The target is a polymerase beta nucleotidyltransferase domain-containing protein from Gammaproteobacteria, with the sequence: MKEMIPERVKTIVKVISTEFNHRFQGKANLIWFGSWIKGNAYPQSDIDLAIEYNEELNSQDLTHFRNWLDDFPTLYRIDLVDMKSASDLLKQEIKRYGQRL

The starting design is a 92-residue helical minibinder: SDIEKQLEKMEKFLDKLEEKAKDNKEAKKLVEELKKQVKEAKEEYKKILEEEEDEEDKKKKLDKLWDLIEDIMVPILLLYLALMQYLRSQSQ

Predicted starting complex, target first:
């Protein structure tokens, strides 16, 4: 049985990725991973996002984006993981299943 | 609670949208309607909490309110996307 991602979850991710891409202008990638992508999410499952970047980012830009995310008006819990600090197991999951936004 | 805090975030977000929409009559009307819906959700939340009902009934009502709040948020977010896309394109 195919599990479908609710339209409201897709809309949330679309808004977040649009804002992310505006702020970072290709200097970083946002990757959607976790239970929604793997197809085993519950209706209120967290939205798991990862940020990936090769060059050093301005630390204030990352802090400003996290603050924007904290004020984002949704009841879904949104987790943002920095790929550089993720465990190898988590990096493997994101690489294997993640969807670049 | 999480619901009350989130409804306050939605009101503040709509205030920001209202400022960005001040030169667009149709967008202003949409913001006003969405503010009304958020206000109604806040009143429903307070009503659920103030009624001394069985804990299972209260949880059921709060779960339904959760879905309503997220359904209200969809058009808020779509309006945000449209306004931001418009405003950002004006810088070119």
């Amino acid at each position: 049985m195919k599990e479908m991602i609710p339209e409201r979850v897709k809309t949330i991710v679309k808004v977040i990725s649009t804002e992310f891409n505006h702020r970072f202008q290709g200097k970083a990638n946002l990757i959607w991973f976790g239970s929604w992508i793997k197809g085993n999410a519950y209706p209120q499952s967290d939205i798991d996002l990862a940020i990936e970047y090769n060059e050093e980012l301005n630390s204030q830009d990352l802090t400003h984006f996290r603050n924007w995310l904290d004020d984002f008006p949704t009841l879904y819990r949104i987790d943002l993981v920095d790929m550089k600090s993720a465990s190898d197991l988590l990096k493997q999951e994101i690489k294997r299943y993640g969807q670049r936004l | 609670s999480d619901i009350e805090k989130q409804l306050e975030k939605m009101e503040k977000f709509l205030d920001k949208l209202e400022e960005k929409a001040k030169d667009n009559k149709e967008a202003k009307k949409l913001v006003e309607e969405l503010k009304k819906q958020v206000k109604e959700a806040k009143e429903e939340y307070k009503k659920i909490l103030e009624e001394e009902e069985d804990e299972e009934d209260k949880k059921k009502k709060l779960d339904k309110l959760w879905d309503l709040i997220e359904d209200i948020m969809v058009p808020i977010l779509l309006l945000y996307l449209a306004l931001m896309q418009y405003l950002r394109s004006q810088s070119q």

On the target, the site includes a helical face running from Arg8 to His22, a second helical stretch bearing Trp68, Asp70 and Asp71, the loop from Phe72 to Arg77, and Gln44 in another loop. The binder meets it with its first and third helices. All structures and outcomes here are computed, and none has been measured in an experiment. Each trial modifies the best design so far, called the baseline, and is compared with it.

The first trial is Y80E, in the binder's third helix. Tyr80 lies against target Val15 and Trp68 and hydrogen-bonds to Glu19. The variant underperforms in silico. Glu80 finds no lasting partner, probably because it lacks the ring that covers the nonpolar residues and brings a negative charge toward an acidic one.

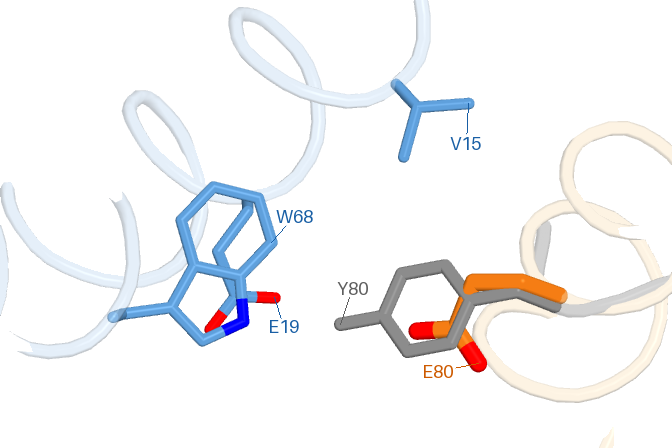
Y80E near target Val15, Glu19 and Trp68, with the old side chain in gray, the new one in orange and target residues in blue. These views use one predicted model apiece and draw its polar contacts as dashes; the text counts only contacts that most of the models share.

D2V/E70Q/Y80P changes the same tyrosine along with binder Asp2, which grazes target Leu75, and binder Glu70. That glutamate touches target Arg8, Leu75 and Tyr76 and hydrogen-bonds to Thr74 and the Leu75 backbone. Predicted affinity falls sharply. Val2 still only grazes Leu75, Gln70 keeps just Arg8, and Pro80 has no steady contact. Both the lost hydrogen bonds and a proline within a helix are plausible causes.

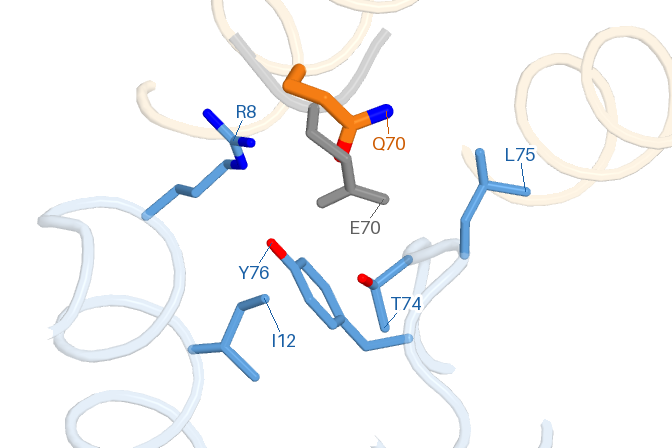
E70Q with target Arg8, Thr74, Leu75 and Tyr76.

I69V shortens a third-helix side chain that rests on target Leu75. The calculation favors this replacement, and it enters the baseline. Val69 itself makes no steady contact, but binder Phe13 now reaches target Trp68 and Phe72, and binder Tyr80 reaches Thr18, while a few loop contacts are lost. The smaller residue may let the helices settle differently on the target.

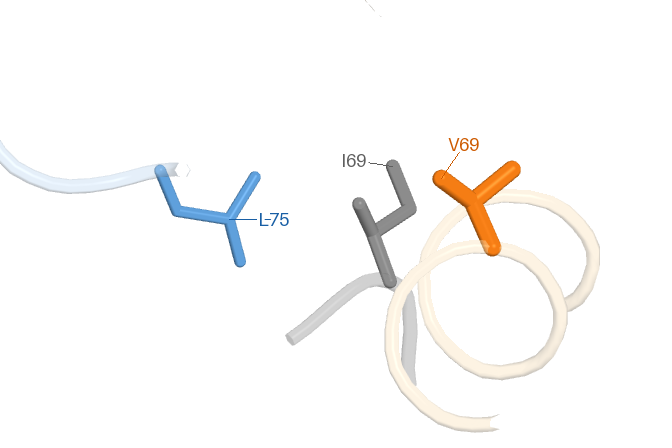
I69V beside target Leu75.

Next comes L77K/L81T/R88N, all along the third helix. Binder Leu77 sits among target Thr11, Ile12, Val15 and Phe72, Leu81 touches Lys14 and Val15, and Arg88 skims Thr18. The modelled interaction gets much weaker. Lys77 retains most of the leucine's neighbors, while Thr81 and Asn88 hardly reach the target. A charge in a nonpolar patch and reduced coverage of Val15 could both contribute.

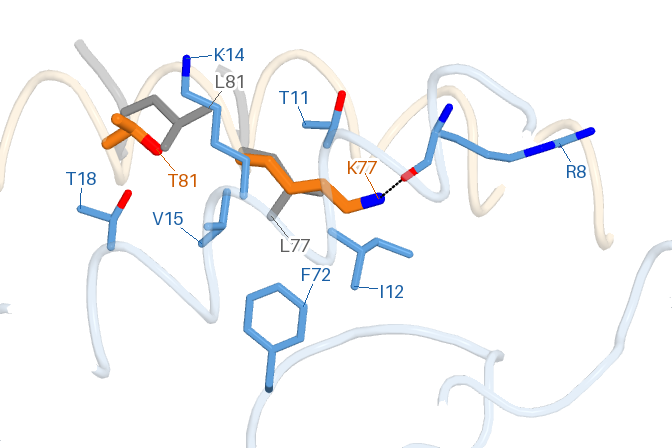
L77K and L81T with target Thr11, Ile12, Lys14, Val15 and Phe72.

F13N/L77E/M84F again alters binder Leu77, together with Phe13, which contacts target Trp68, Phe72 and Pro73, and Met84, which contacts target Thr18 and His22. The calculation strongly disfavors the combination. No reliable binding arrangement emerges, so the new contacts cannot be described. Making two hydrophobic interface residues polar is a likely problem, though Phe84 may share the blame.

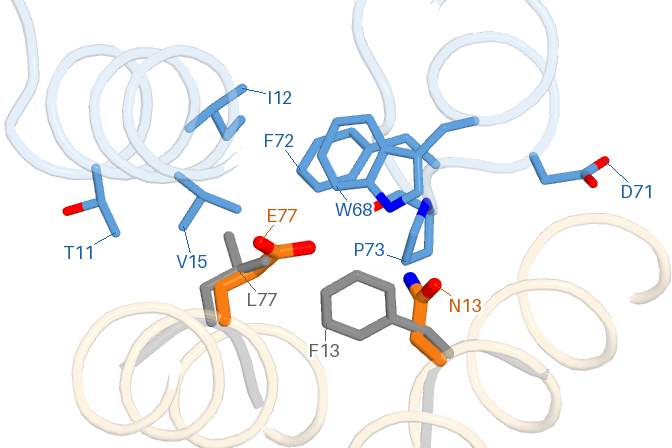
L77E and F13N laid onto the earlier design's pose, with target Ile12, Val15, Trp68, Phe72 and Pro73.

In K9M/Y80E, the first-helix Lys9 being replaced hydrogen-bonds to the backbone of target Asp70 and touches Asp71 and Pro73. Binder Tyr80 currently covers target Val15 and Thr18 and hydrogen-bonds to Glu19. This pair is predicted to destabilize the complex considerably. Met9 moves onto Pro73 and Thr74 without the hydrogen bond, and Glu80 sits close to the like-charged Glu19. Both replacements appear to worsen the match with the target's acidic residues.

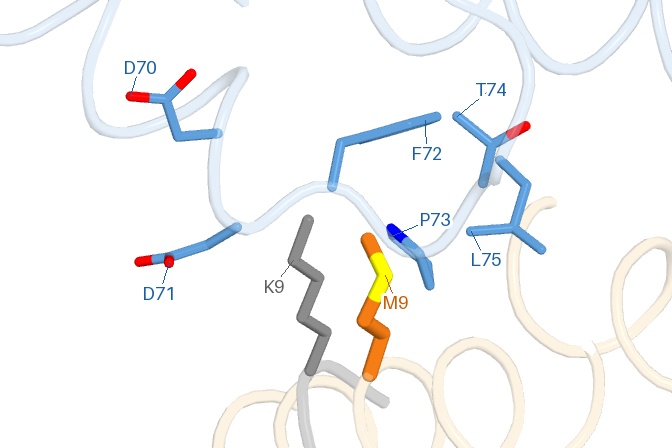
K9M with target Asp70, Asp71, Pro73 and Thr74.

I3M concerns a residue near the binder's N-terminus that has no steady hold on the target. Predicted affinity falls. Met3 does reach target Leu75, but the contacts that binder Phe13 and Tyr80 gained with I69V disappear as earlier loop contacts return. A new contact at the edge may not pay for rearrangement elsewhere.

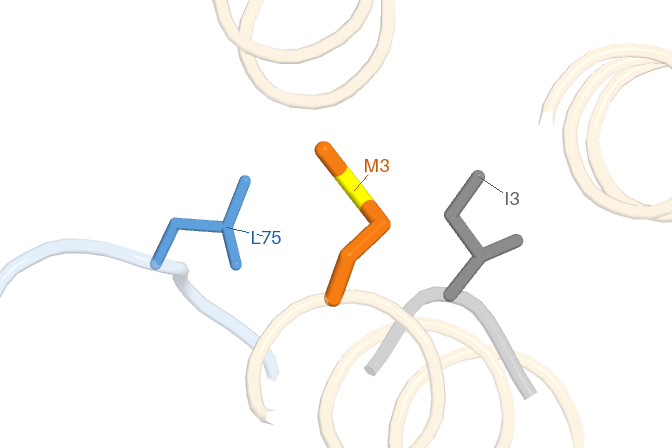
I3M beside target Leu75.

F13H swaps the binder ring lying against target Trp68, Phe72 and Pro73 for a smaller, more polar one. The modelled interaction gets weaker. His13 touches target Asp71 and Pro73 and leaves both aromatic residues, which suggests that phenylalanine is the better match for this nonpolar surface.

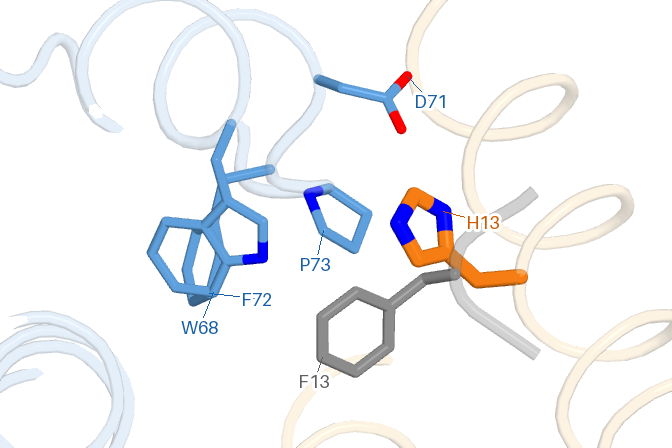
F13H with target Trp68, Asp71, Phe72 and Pro73.

Q6M/M73E/L77F replaces binder Gln6 and Met73, both touching target Pro73, and binder Leu77 in its patch around target Ile12 and Val15. Predicted affinity is essentially unchanged, and the baseline stays. Met6 spreads over target Pro73, Thr74 and Leu75, Glu73 makes only glancing contacts, and Phe77 keeps all the leucine's partners while adding Pro73. Gains and losses may cancel.

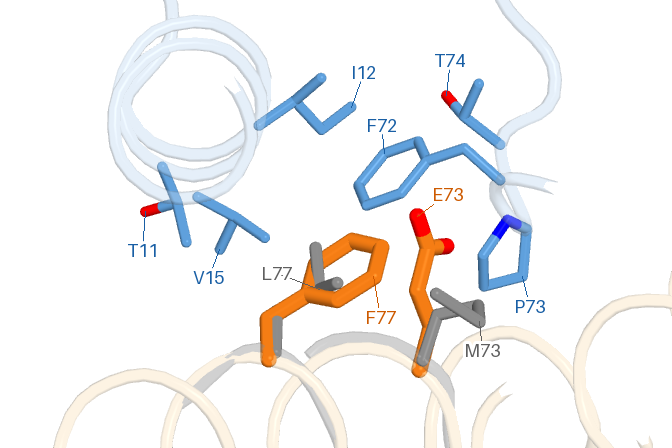
L77F and M73E with target Ile12, Val15, Phe72, Pro73 and Thr74.

Q6R/E50K/W66F spans all three binder helices. Gln6 touches target Pro73, Glu50 has no steady target contact, and Trp66 rests on target Leu75. The variant outperforms the baseline in silico, and all three replacements are carried forward. The pose shifts: Arg6 lies on Leu75, and Phe66 fits against target Gln44, Leu75 and Tyr76. Binder Met10 gains Thr74 and Leu75, binder Asp63 hydrogen-bonds to Gln44, and Lys50 remains without a partner. A closer fit around the loop is a plausible reason, but no single replacement can be credited.

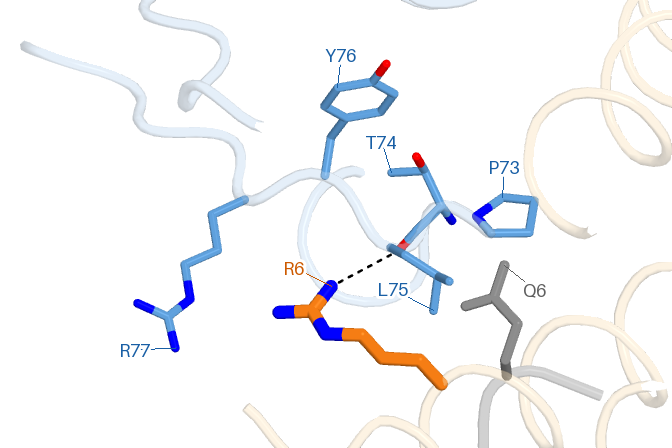
Q6R with target Pro73, Thr74, Leu75 and Tyr76.

E70Q/L78I makes two conservative replacements. Binder Glu70 lies between target Arg8 and the loop, hydrogen-bonding to Thr74 and the Leu75 backbone, while binder Leu78 touches target Thr11. Predicted affinity drops steeply. Gln70 hydrogen-bonds to Arg8 but lets go of the loop, and Ile78 only brushes Thr11. Gln70 abandoned the loop earlier too, suggesting that the carboxylate is a better acceptor here than an amide.

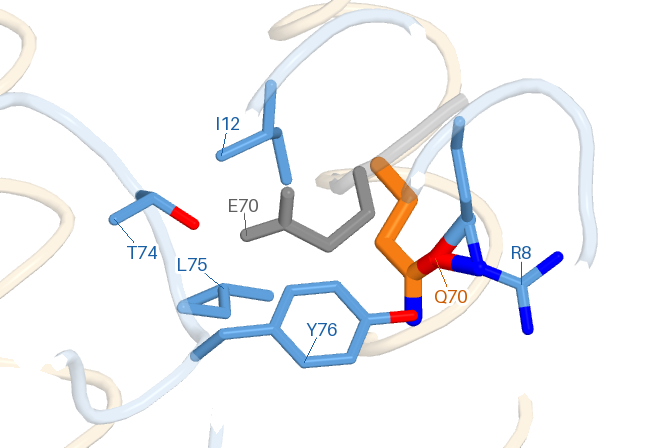
E70Q with target Arg8, Thr74, Leu75 and Tyr76.

F66D puts a small acid in place of the binder ring that meets target Gln44, Leu75 and Tyr76. The variant underperforms by a wide margin in silico. Asp66 scarcely reaches Leu75, and the recently gained contacts of binder Met10 and Asp63 vanish. This single replacement suggests that the ring both covers the loop and supports the surrounding fit.

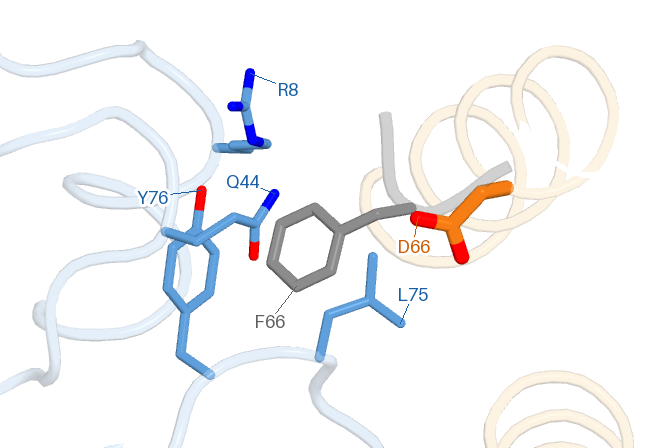
F66D with target Gln44, Leu75 and Tyr76.

L7I exchanges isomers at a first-helix position with no steady target contact. The calculation shows no clear preference, so Leu7 stays. Ile7 only brushes target Leu75, consistent with a minor role in the interface.

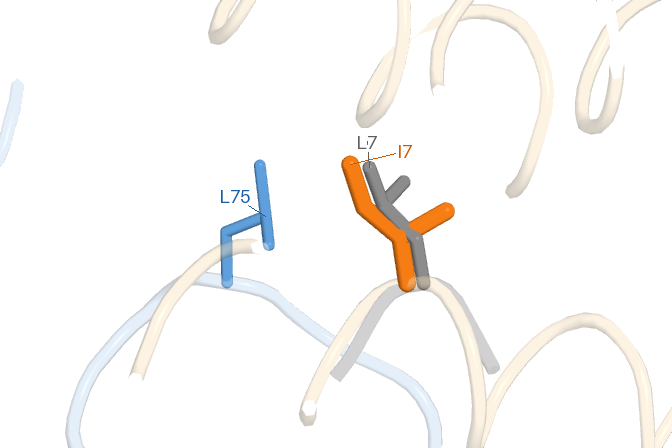
L7I beside target Leu75.

F66L/E70L places leucines at two binder positions facing the target's Leu75 and Tyr76, one now aromatic and the other hydrogen-bonded to the loop. The pair is predicted to destabilize the complex greatly. Leu66 makes only marginal contact with Leu75, while Leu70 touches target Arg8 and Leu75 but cannot hydrogen-bond through its side chain. Hydrophobicity alone seems unable to substitute for the ring and the carboxylate.

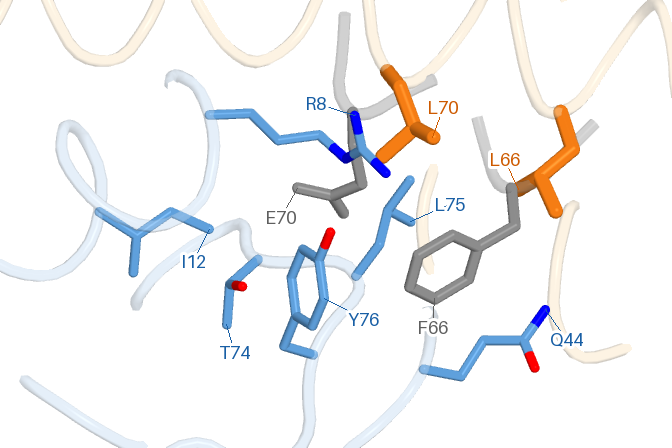
E70L and F66L with target Arg8, Gln44, Thr74, Leu75 and Tyr76.

F13R revisits binder Phe13, which in this baseline rests on target Pro73. The replacement is disfavored by the calculation. Arg13 hydrogen-bonds to the backbone of target Asp70, Phe72 and Thr74, but the pose shifts. Binder Lys9 trades its backbone hydrogen bond for a salt bridge, Glu70 leaves target Arg8, and Met73 leaves target Pro73. The new bonds apparently fail to repay the displaced packing and the cost of shedding water.

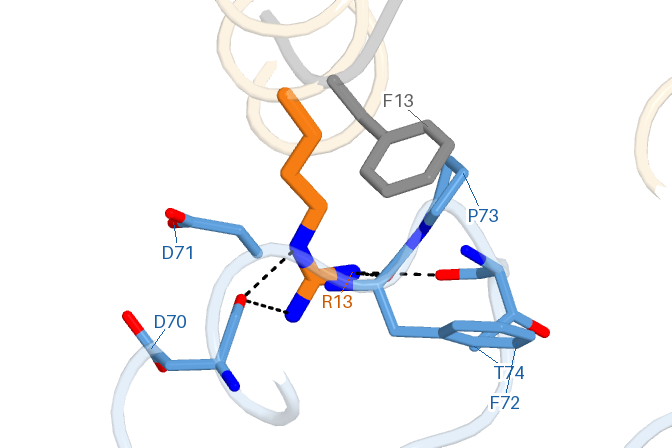
F13R with target Asp70, Phe72, Pro73 and Thr74, the old binder laid onto the new pose.

D2Y/I76A changes binder residues in the first and third helices, neither of which has a steady target contact. Predicted affinity rises, and both replacements join the baseline. Tyr2 lies against target Arg77, while Ala76 still has no partner. Binder Arg6 now also hydrogen-bonds to the backbone of target Asp70 and Phe72, and binder Lys9 touches target Asp71. The tyrosine may extend the interface and the alanine may adjust helix packing, but their effects cannot be separated.

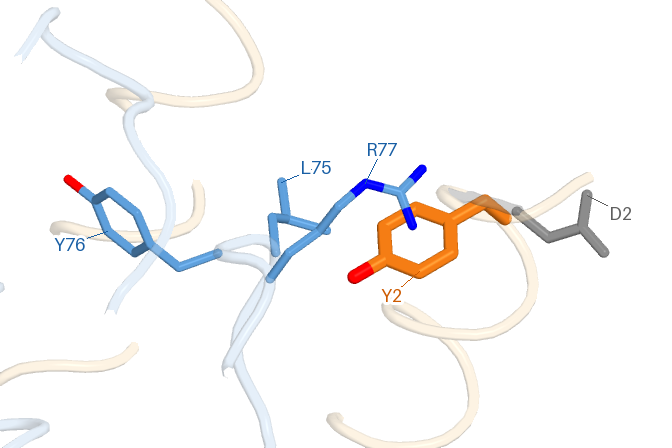
D2Y with target Leu75, Tyr76 and Arg77.

E70R/L78N/L81E reverses the charge of binder Glu70, still bonded to the target loop, and replaces binder Leu78 on target Thr11 and Leu81 on target Val15 and Thr18. The modelled interaction gets weaker. Arg70 turns to target Gln44 and Tyr76 without the loop hydrogen bonds, and binder Phe66 loses those same two partners. Asn78 hardly touches Thr11, while Glu81 keeps its neighbors and hydrogen-bonds to Thr18. Disruption at the loop probably outweighs that new bond.

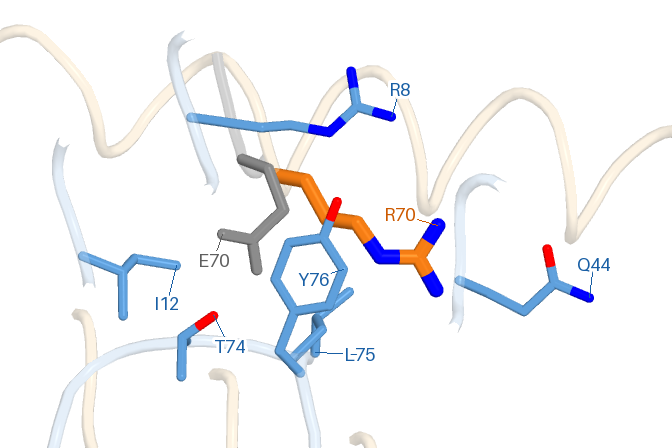
E70R with target Arg8, Gln44, Thr74, Leu75 and Tyr76.

R6K preserves the charge of binder Arg6, which touches target Leu75 and hydrogen-bonds to the backbone of Asp70, Phe72 and Thr74. Predicted affinity holds roughly steady, and the arginine is retained. Lys6 keeps all of these contacts except the Thr74 bond, while binder Tyr2 gains backbone bonds to target Leu75 and Tyr76. Either long, basic side chain seems able to serve.

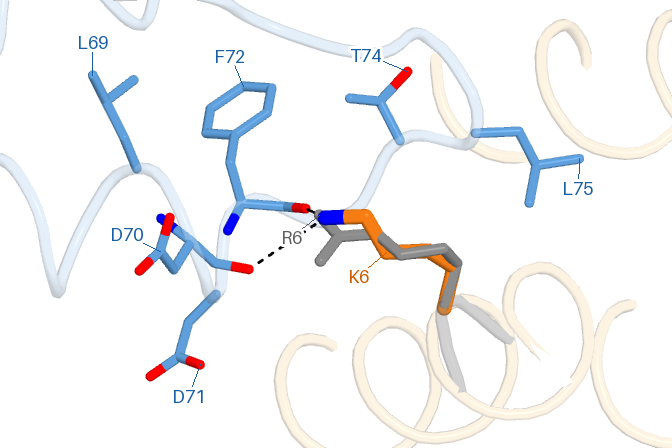
R6K with target Asp70, Phe72, Thr74 and Leu75.

L77Y enlarges the binder residue seated among target Thr11, Ile12, Val15 and Phe72. It performs about as well as the baseline in silico and is not adopted. Tyr77 loses Val15 but touches target Pro73 and hydrogen-bonds to its backbone. As with phenylalanine earlier, the patch appears to accept a ring without clearly rewarding it.

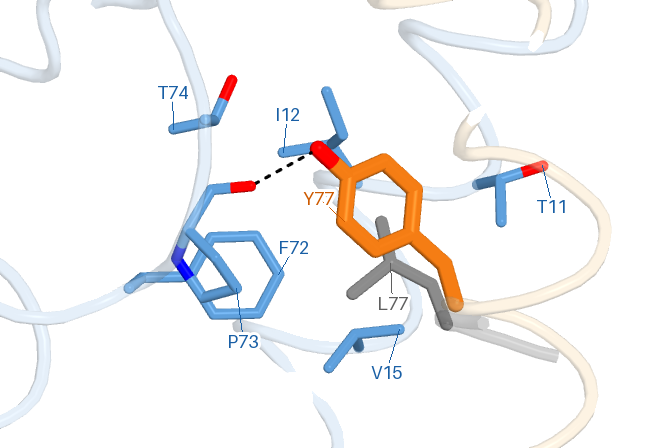
L77Y with target Thr11, Ile12, Val15, Phe72 and Pro73.

The best design overall carries D2Y/Q6R/E50K/W66F/I69V/I76A. It far outperforms the starting design in silico, and its interface is predicted with confidence. Its sequence is: SYIEKRLEKMEKFLDKLEEKAKDNKEAKKLVEELKKQVKEAKEEYKKILKEEEDEEDKKKKLDKLFDLVEDIMVPALLLYLALMQYLRSQSQ

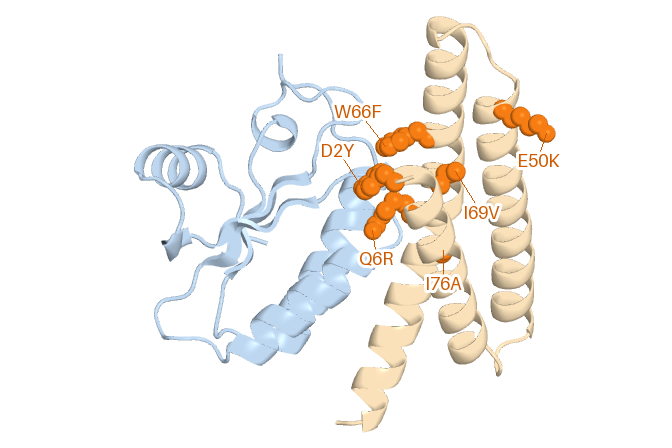
The whole final complex, with the target in pale blue, the binder in pale orange and side chains that differ from the start as orange spheres.

For this target, the predictions favor a binder that grips the Phe72 to Arg77 loop with both packing and hydrogen bonds. That means phenylalanine at binder position 66 against target Leu75 and Tyr76, glutamate at 70 bonded to Thr74 and the Leu75 backbone, and phenylalanine at 13 over Pro73. Every variant lacking that glutamate fares worse, although it is never replaced alone. Arginine or lysine at binder position 6 suits the target's backbone carbonyls, and binder Lys9 complements target Asp70 and Asp71. At the margins, the favored design has Tyr2 against target Arg77 and smaller residues at binder positions 69 and 76.

Along the target's helical face, the predictions favor leucine or an aromatic ring at binder position 77 and tyrosine at 80, with Leu78 and Leu81 beside them in the best design. Binder Asp67 and Asp71 pair with target Arg8, and binder Arg88 pairs with target Glu19, though these salt bridges are not tested individually. The calculations argue against an acid at binder position 66 or 80, polar replacements at 13 and, less directly, a charge at 77. They also caution against adding a contact at the expense of the fit elsewhere.